The target is an RNase A-like domain-containing protein from Acinetobacter, and the sequence shown may be just one domain of it. The binder is a 123-residue nanobody, numbered sequentially rather than by an antibody scheme.

Target sequence: GLTKIVPPTSGWLQHHEGGVNNGHTIDKHVGKTDTELKDRLDNSITPRRPRGLSGSSSYTNQQTAENAISGAYKQVNPLTGNTNRVDVKNWSKTANAGDKMVIGYRGNGVDVTGRGLSRGQTTASDKYDAKVVLKSTGNGKYTILTSHPE

Starting nanobody: QVQLQESGGGLVQAGGSLRVSCAASGRSIDDYDVAWFRQAPGKEREFLAAMDSEGIKNYGDSVRGRFTISRDYAKNSVDLQLDGLRPEDTAVYYCAAFRFPYSRRRPDWDFYWGQGTQVTVSS

Backbone model:
């Protein structure tokens, strides 16, 4: 059906979407309405996943997602004192295919990255930060598995 | 107002193993991201491992492959299994609870720290 039309404006994030690595930032976390966020959260409770997802969130649009992900690489990881870019590079050198890594994007507190709904809430709220999950494909390579506002 | 207490440190021979534990009280450890650090005398604090609230694990370069972080829901704790220990691993091991993503305005945002547990690895 014609439930959603994704604009043809694509940037670099499209290269990480789908395929054998199952990237799903755009599919699950870009341009979603509050109703779609709620439906995803409600539908996440299954026999195999009895607790479901703890939250459901979506970037306003693909440009916002790309800006947040790019921004995350440039920011300092306070656990290590390195930029996230350095930490990802070091991790990727020895990561096995399927290994995951998380980096964060902290926004400016004014510009919205998107909207999110936590389990137990009835109304979505604006988000200003983001999480980026990377997945190693081995041999020093990786993709963006998923990313969402926080 | 989570309070953390580390345990499981001690003296071990080189090549041996220990399990250190970060037990929480006051709040569920599941509400937090957790990281382990260590600090030897005269050295800067070193990041060892972190686990986010969804279970994704990150490891410091010096310990990847030797240390394993895990949650123990029954004990309300996050544990670090230390394998292949070397004298260079001798340090006080600290856990911290925090919220991810990290602060853009305060890179040293509020962590809830434990008091540490000593690990000593003899030759």
């Amino acid at each position: 059906g014609l439930t959603k039309i994704v604009p043809p404006t694509s940037g670099w994030l499209q290269h990480h979407e789908g395929g054998v690595n199952n990237g799903h930032t755009i599919d699950k976390h870009v341009g979603k309405t509050d109703t779609e966020l709620k439906d995803r959260l409600d539908n996440s409770i299954t026999p195999r996943r009895p607790r479901g997802l703890s939250g459901s969130s979506s970037y306003t649009n693909q440009q916002t997602a790309e800006n947040a992900i790019s921004g995350a690489y440039k920011q300092v990881n306070p656990l290590t004192g390195n930029t996230n870019r350095v930490d990802v590079k070091n991790w990727s050198k020895t990561a096995n295919a399927g290994d995951k890594m998380v980096i964060g994007y902290r926004g400016n507190g004014v510009d919205v990255t998107g909207r999110g709904l936590s389990r137990g809430q009835t109304t979505a709220s604006d988000k200003y930060d983001a999480k980026v999950v990377l997945k190693s494909t081995g041999n020093g390579k990786y993709t963006i598995l998923t990313s969402h506002p926080e | 107002q989570v309070q953390l207490q580390e345990s499981g440190g001690g003296l071990v021979q080189a090549g041996g193993s220990l399990r250190v534990s970060c037990a929480a009280s006051g709040r569920s450890i599941d509400d937090y991201d957790v990281a382990w650090f260590r600090q030897a005398p005269g050295k800067e604090r070193e990041f060892l491992a972190a686990m986010d609230s969804e279970g994704i694990k990150n490891y410091g370069d010096s310990v990847r492959g030797r240390f394993t972080i895990s949650r123990d829901y029954a004990k309300n704790s996050v544990d670090l299994q230390l394998d292949g220990l070397r004298p260079e691993d001798t340090a006080v091991y600290y856990c911290a609870a925090f919220r991810f993503p990290y602060s853009r305005r305060r890179p040293d945002w509020d962590f809830y720290w434990g008091q540490g547990t000593q690990v000593t690895v003899s030759s």

The target's site centres on strands bearing the hydrophobic M101, V102 and V133 and the charged D129, K131 and E150. Around them lie a loop with P78 and L79, a basic loop with R49 and R51, and a helix with N90 and W91.

However plausible they look, all structures and binding effects here are computed, not measured. Each variant is compared with the baseline, the best design up to that point.

## Variant 1: P101->I

The binder's P101, in CDR3, rests against the target's D129 and E150. If you tried P101->I, what outcome for binding would you anticipate?

Prediction: Essentially no change, so the baseline stays. The isoleucine finds no stable partner and the pose shifts. The binder's F100 loses several contacts, while its A35 reaches the target's L79 and its E54 hydrogen-bonds to the target's H148. These gains and losses may cancel.

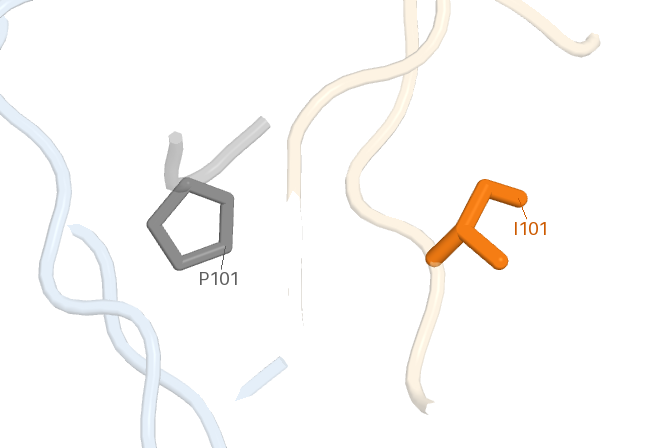
P101->I, with the old side chain in gray (old binder laid onto the new pose) and the new one in orange; target residues would be blue, but none is near enough to draw. Here and below, any dashes link polar atoms that lie close in one sampled model; the description keeps to bonds found in a majority of the models.

## Variant 2: Y102->F

The binder's Y102, also in CDR3, lies against the target's P78 and L79. How would binding shift with Y102->F?

Prediction: It would probably not shift, and the baseline stands. Phenylalanine keeps both contacts, which suggests that the tyrosine hydroxyl adds little against this nonpolar loop.

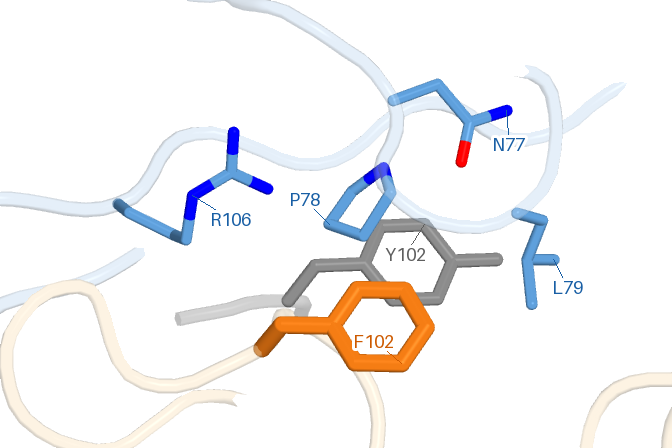
Y102->F beside the target's N77, P78, L79 and R106.

## Variant 3: R104->L

In CDR3, the binder's R104 forms a salt bridge with the target's D129, hydrogen-bonds to its G107 backbone and touches its R106 and G109. Is R104->L an improvement or a regression over the baseline?

Prediction: An improvement, and this becomes the baseline. The leucine only grazes the target's P78 and R106, while the binder's F100 trades the target's I103 for E150. These contacts do not explain the gain well. Removing a positive charge beside the target's R106 may help, or the loop may simply settle better.

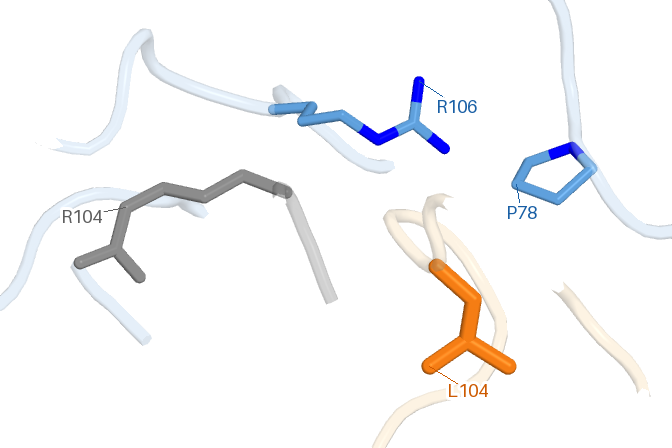
R104->L with the target's P78 and R106, the old binder laid onto the new pose.

## Variant 4: Y102->G

With L104 in place, the binder's Y102 sits against the target's L79 and V102. Would you rate Y102->G as positive, negative or null for affinity?

Prediction: Positive, most likely, and it is carried forward along with L104. The glycine merely brushes the target's D129, and the binder's F100 leaves the target's E150. Elsewhere, the binder's D33 gains a salt bridge to the target's K131, its E54 a hydrogen bond to the target's S54, and its Y73 a contact with the target's R51. Since phenylalanine made no difference here, shedding the ring or gaining flexibility plausibly lets the other loops seat more closely.

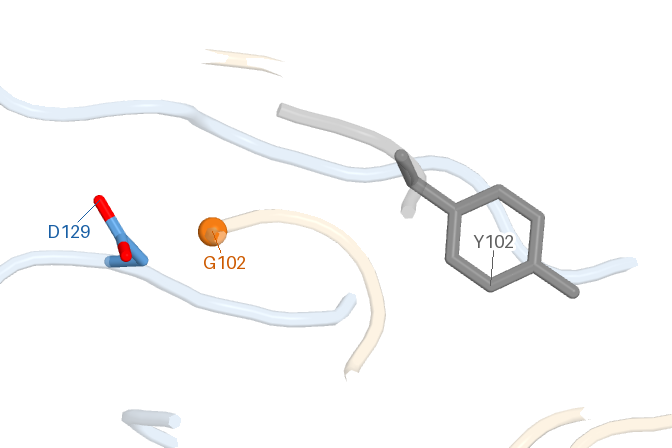
Y102->G with the target's D129, the old binder laid onto the new pose.

## Variant 5: K57->R

The binder's K57, in CDR2, makes only glancing contact with the target's K100 and M101. True or false: K57->R strengthens binding.

Prediction: False; modelled binding is essentially unchanged, and the baseline stays. Arginine just skims the target's K100, as might be expected of a like-for-like replacement at the rim. The binder's E54 loses its salt bridge to the target's R49 at no evident cost.

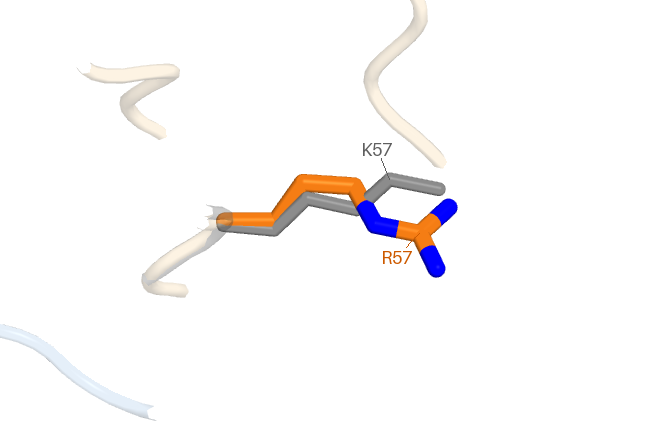
K57->R, with no target residue near enough to draw.

## Variant 6: S53->P + E54->Y + P101->V

In CDR2, the binder's S53 and E54 both hydrogen-bond to the target's S54, and E54 also pairs with the target's R49. The binder's P101 now touches the target's G104, R106, D129 and E150. What would you anticipate from S53->P + E54->Y + P101->V?

Prediction: A large decline, and the variant is dropped. No reliable pose emerges, so there are no new contacts to read. Proline may distort CDR2, and tyrosine removes a charge suited to the basic loop, but no single replacement can be blamed.

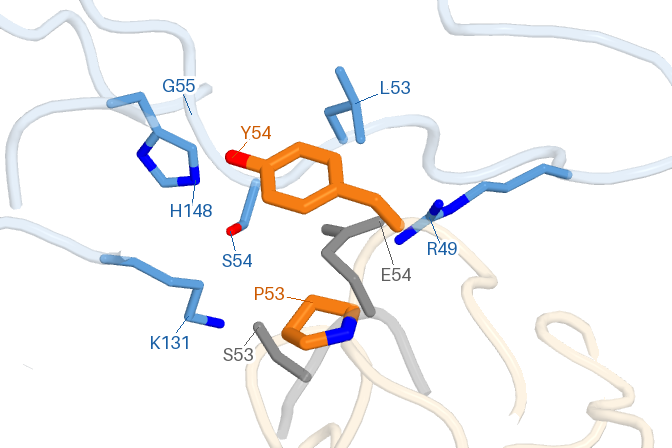
E54->Y and S53->P with the target's R49, L53, S54, G55, K131 and H148.

## Variant 7: S53->D + W109->F + F111->A

The binder's S53 hydrogen-bonds to the target's S54. In CDR3, its W109 covers the target's P78 and L79, and its F111 also meets L79. How would binding respond to S53->D + W109->F + F111->A?

Prediction: It would probably hold steady, so the baseline is kept. The aspartate forms a salt bridge with the target's K131 but also sits near the like-charged E150. The binder's F109 retains only the target's L79, and A111 has no lasting contact. The new charge pair may offset the lost packing, or each effect may be small.

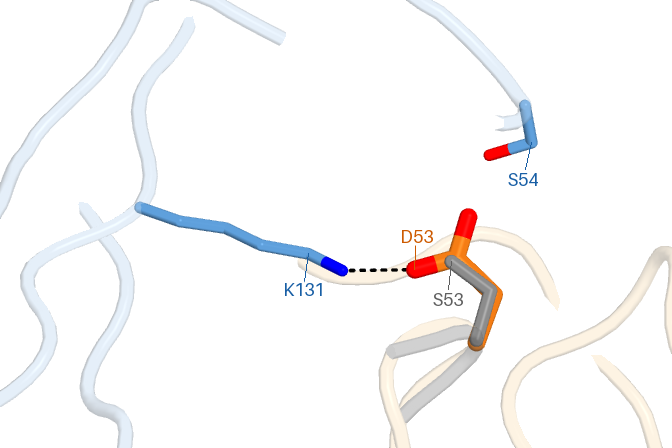
S53->D with the target's S54 and K131.

## Variant 8: I56->T

The binder's I56, in CDR2, nestles among the target's K100, M101, V102 and V133. Does I56->T improve on the baseline or regress from it?

Prediction: A large regression, and it is not kept. The complex can no longer be modelled with confidence. Threonine is branched like isoleucine but smaller and polar, so it probably underfills this hydrophobic patch and puts a hydroxyl where it has no good partner.

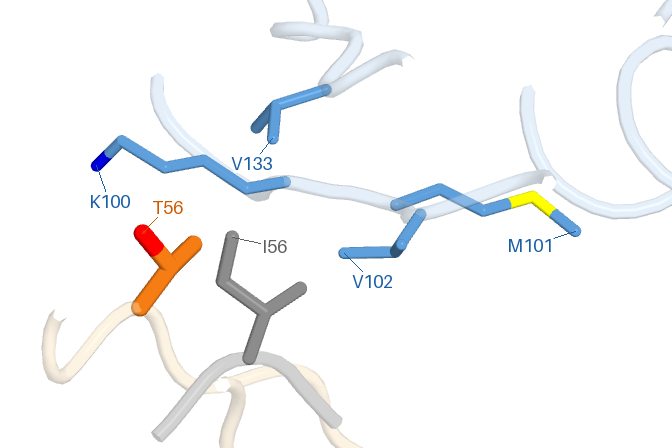
I56->T with the target's K100, M101, V102 and V133.

## Variant 9: S28->T

The binder's S28, in CDR1, lightly touches the target's R51. Is S28->T positive, negative or null for affinity?

Prediction: Null, most likely, leaving the baseline as it is. Threonine holds no steady contact, and the binder's Y73 also comes off the target's R51. Both contacts appear peripheral.

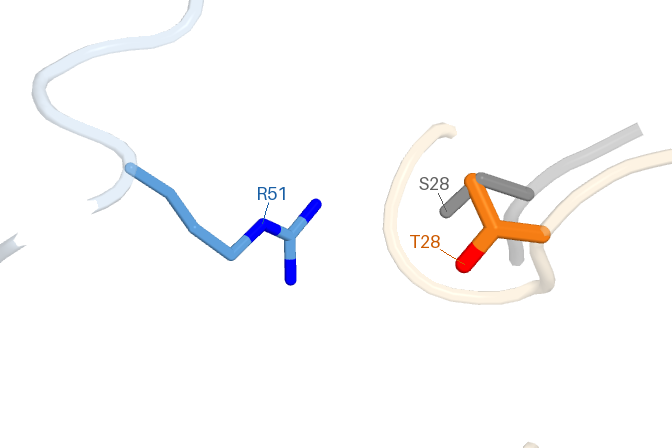
S28->T with the target's R51.

## Variant 10: D52->Q

In CDR2, the binder's D52 makes a salt bridge with the target's K131. True or false: D52->Q strengthens binding.

Prediction: False; modelled binding gets much weaker, and the baseline remains. No dependable pose is found. Glutamine can still hydrogen-bond, but it is longer and uncharged, so a short acidic side chain facing this lysine appears to be an anchor.

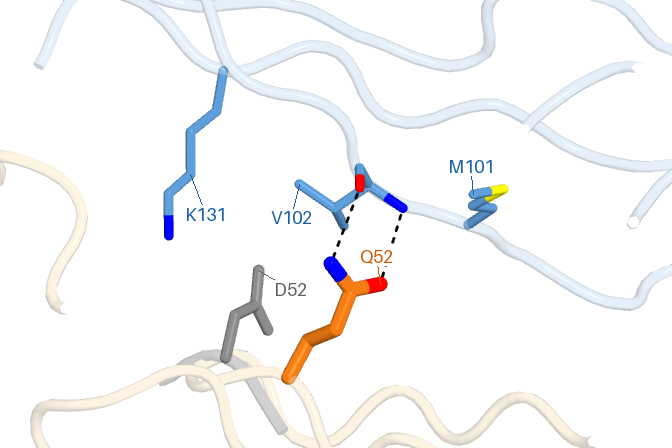
D52->Q with the target's M101, V102 and K131.

## Variant 11: D33->Y + I56->Y + K57->S

The binder's D33, in CDR1, pairs with the target's K131. Its I56 fills the patch at the target's K100, M101, V102 and V133, with K57 at the edge. What outcome would you expect from D33->Y + I56->Y + K57->S?

Prediction: A large decline, so none is carried forward. The binder's Y33 has no stable partner, Y56 exchanges the target's M101 for L145, and S57 remains marginal. The pose shifts, and the binder's E54 leaves the target's R49 and S54 for K131. An oversized ring at position 56 or the lost charge at 33 could be responsible, but this variant cannot separate them.

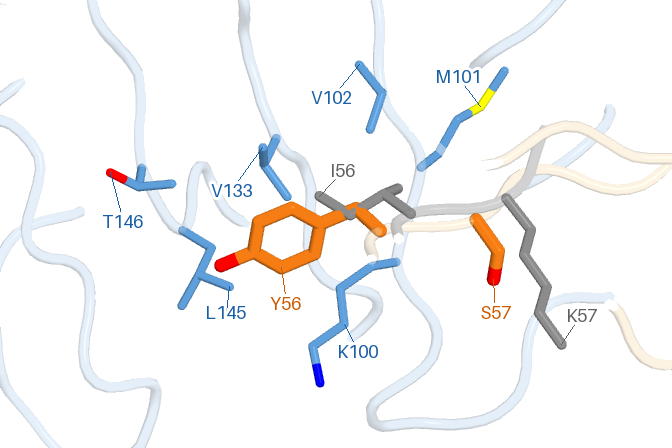
I56->Y and K57->S with the target's K100, M101, V102, V133, L145 and T146.

## Variant 12: N58->H + L104->Y + R105->D

The binder's N58, in CDR2, hydrogen-bonds to the target's V102 backbone. In CDR3, L104 now lies on the target's P78 and L79, and R105 engages the target's G107 backbone and D129, as R104 once did. How would binding shift with N58->H + L104->Y + R105->D?

Prediction: It would likely weaken greatly, and the baseline stays. The binder's H58 touches the target's W91 and M101 without the backbone bond, Y104 moves to the target's Y128, and D105 has no steady contact. The binder's framework D61 also loses its hydrogen bond to the target's N90. Repulsion between the new aspartate and the target's D129 is one possible cause among several.

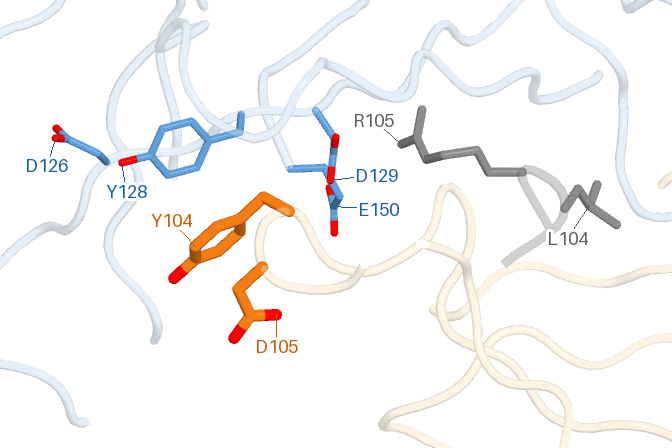
L104->Y and R105->D with the target's D126, Y128, D129 and E150, the old binder laid onto the new pose.

## Variant 13: L104->Y

The baseline's L104 rests on the target's P78 and L79. Is L104->Y by itself an improvement or a regression?

Prediction: A regression, though milder than the previous one, and leucine stays. Tyrosine keeps both contacts and adds the target's R106. However, the binder's R105 loses its bond to the target's G107 backbone, and its P101 and W109 each lose a contact, despite some new packing elsewhere. The ring probably crowds its neighbours. With arginine also faring worse than leucine, a compact nonpolar side chain seems to fit best.

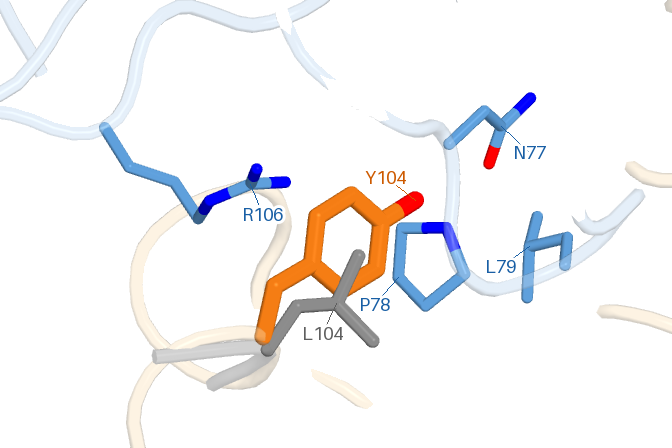
L104->Y with the target's N77, P78, L79 and R106.

## Variant 14: D30->G + N58->W + R105->H

The binder's D30, in CDR1, forms a salt bridge with the target's R51. Its N58 bonds to the target's V102 backbone, and its R105 to the target's G107 and D129. How would you rate D30->G + N58->W + R105->H for affinity?

Prediction: Null, most likely, and the baseline is retained. The binder's G30 and H105 make no lasting contacts, but W58 spreads over the target's L79, M101 and V102. The pose shifts, and the binder's D108 pairs with the target's R106. These gains may compensate for the lost polar bonds, which appear dispensable in this combination.

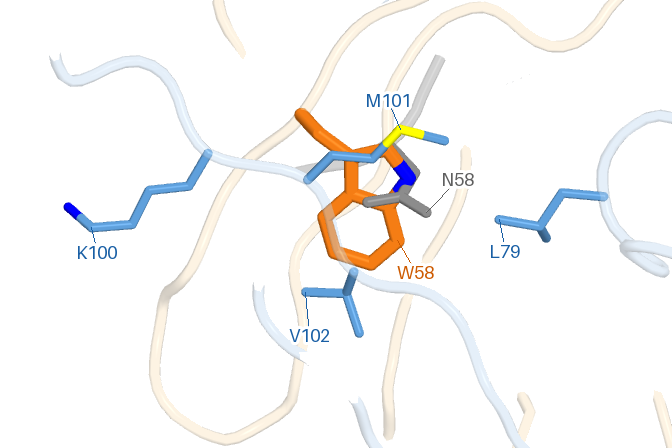
N58->W with the target's L79, K100, M101 and V102.

## Variant 15: D30->S + S53->D + P101->W

The binder's D30 pairs with the target's R51, its S53 bonds to the target's S54, and its P101 touches the target's G104, R106, D129 and E150. True or false: D30->S + S53->D + P101->W strengthens binding.

Prediction: True, modelled binding improves, and all three are carried forward. The binder's S30 only brushes the target's R51. Its D53 keeps the bond to the target's S54 and gains a salt bridge to K131, while its D33 lets go of that lysine. W101 lies across the target's L79, V102, I103 and K131, and the backbones of both W101 and G102 hydrogen-bond to the target's E150. The tryptophan may fill room vacated by the binder's Y102, but no replacement here is tested alone, so the credit belongs to the set.

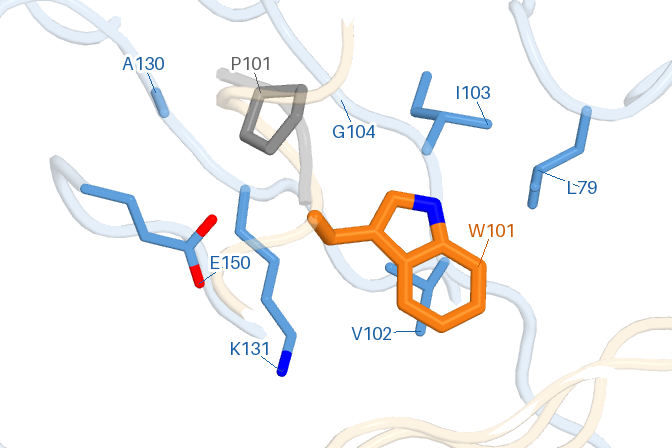
P101->W with the target's L79, V102, I103, G104, A130, K131 and E150.

## What the target wants

The best design overall carries D30->S + S53->D + P101->W + Y102->G + R104->L. It is predicted to bind far better than the starting nanobody, with a confidently modelled interface.

Final nanobody: QVQLQESGGGLVQAGGSLRVSCAASGRSISDYDVAWFRQAPGKEREFLAAMDDEGIKNYGDSVRGRFTISRDYAKNSVDLQLDGLRPEDTAVYYCAAFRFWGSLRRPDWDFYWGQGTQVTVSS

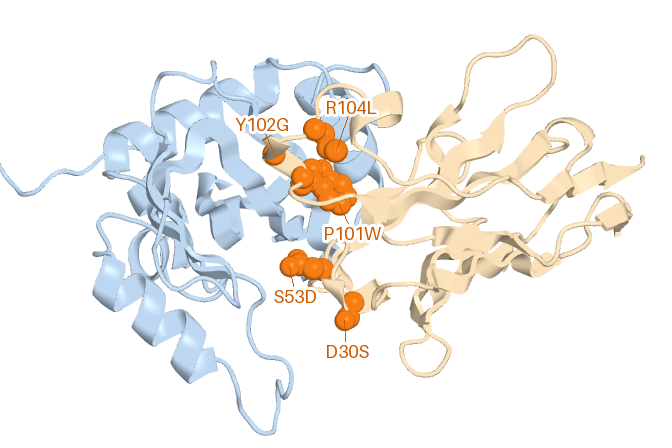
The whole final complex, with the target in pale blue, the binder in pale orange and the side chains that differ from the start as orange spheres.

The predictions favor two anchors in the binder's CDR2: isoleucine at 56, against the target's M101, V102 and V133, and aspartate at 52, facing the target's K131. The binder's D53 and E54 add acidic partners for the target's K131 and R49, though their individual worth is less certain.

In CDR3, they favor glycine at 102 and leucine at 104, the latter on the target's P78 and L79. Tryptophan at 101, spanning that loop and the strands, is favored as part of its combination. The binder's F47 and F111 also cover the target's L79, and its R105 pairs with the target's D129. Binder positions 28, 30 and 57 look tolerant.

The predictions argue against a small polar residue at binder position 56, a neutral amide at 52, and an aromatic ring at 102 or 104. Proline at 53, tyrosine at 33, 54 or 56, and aspartate at 105 deserve caution too, although each appears only in a combination that fares poorly.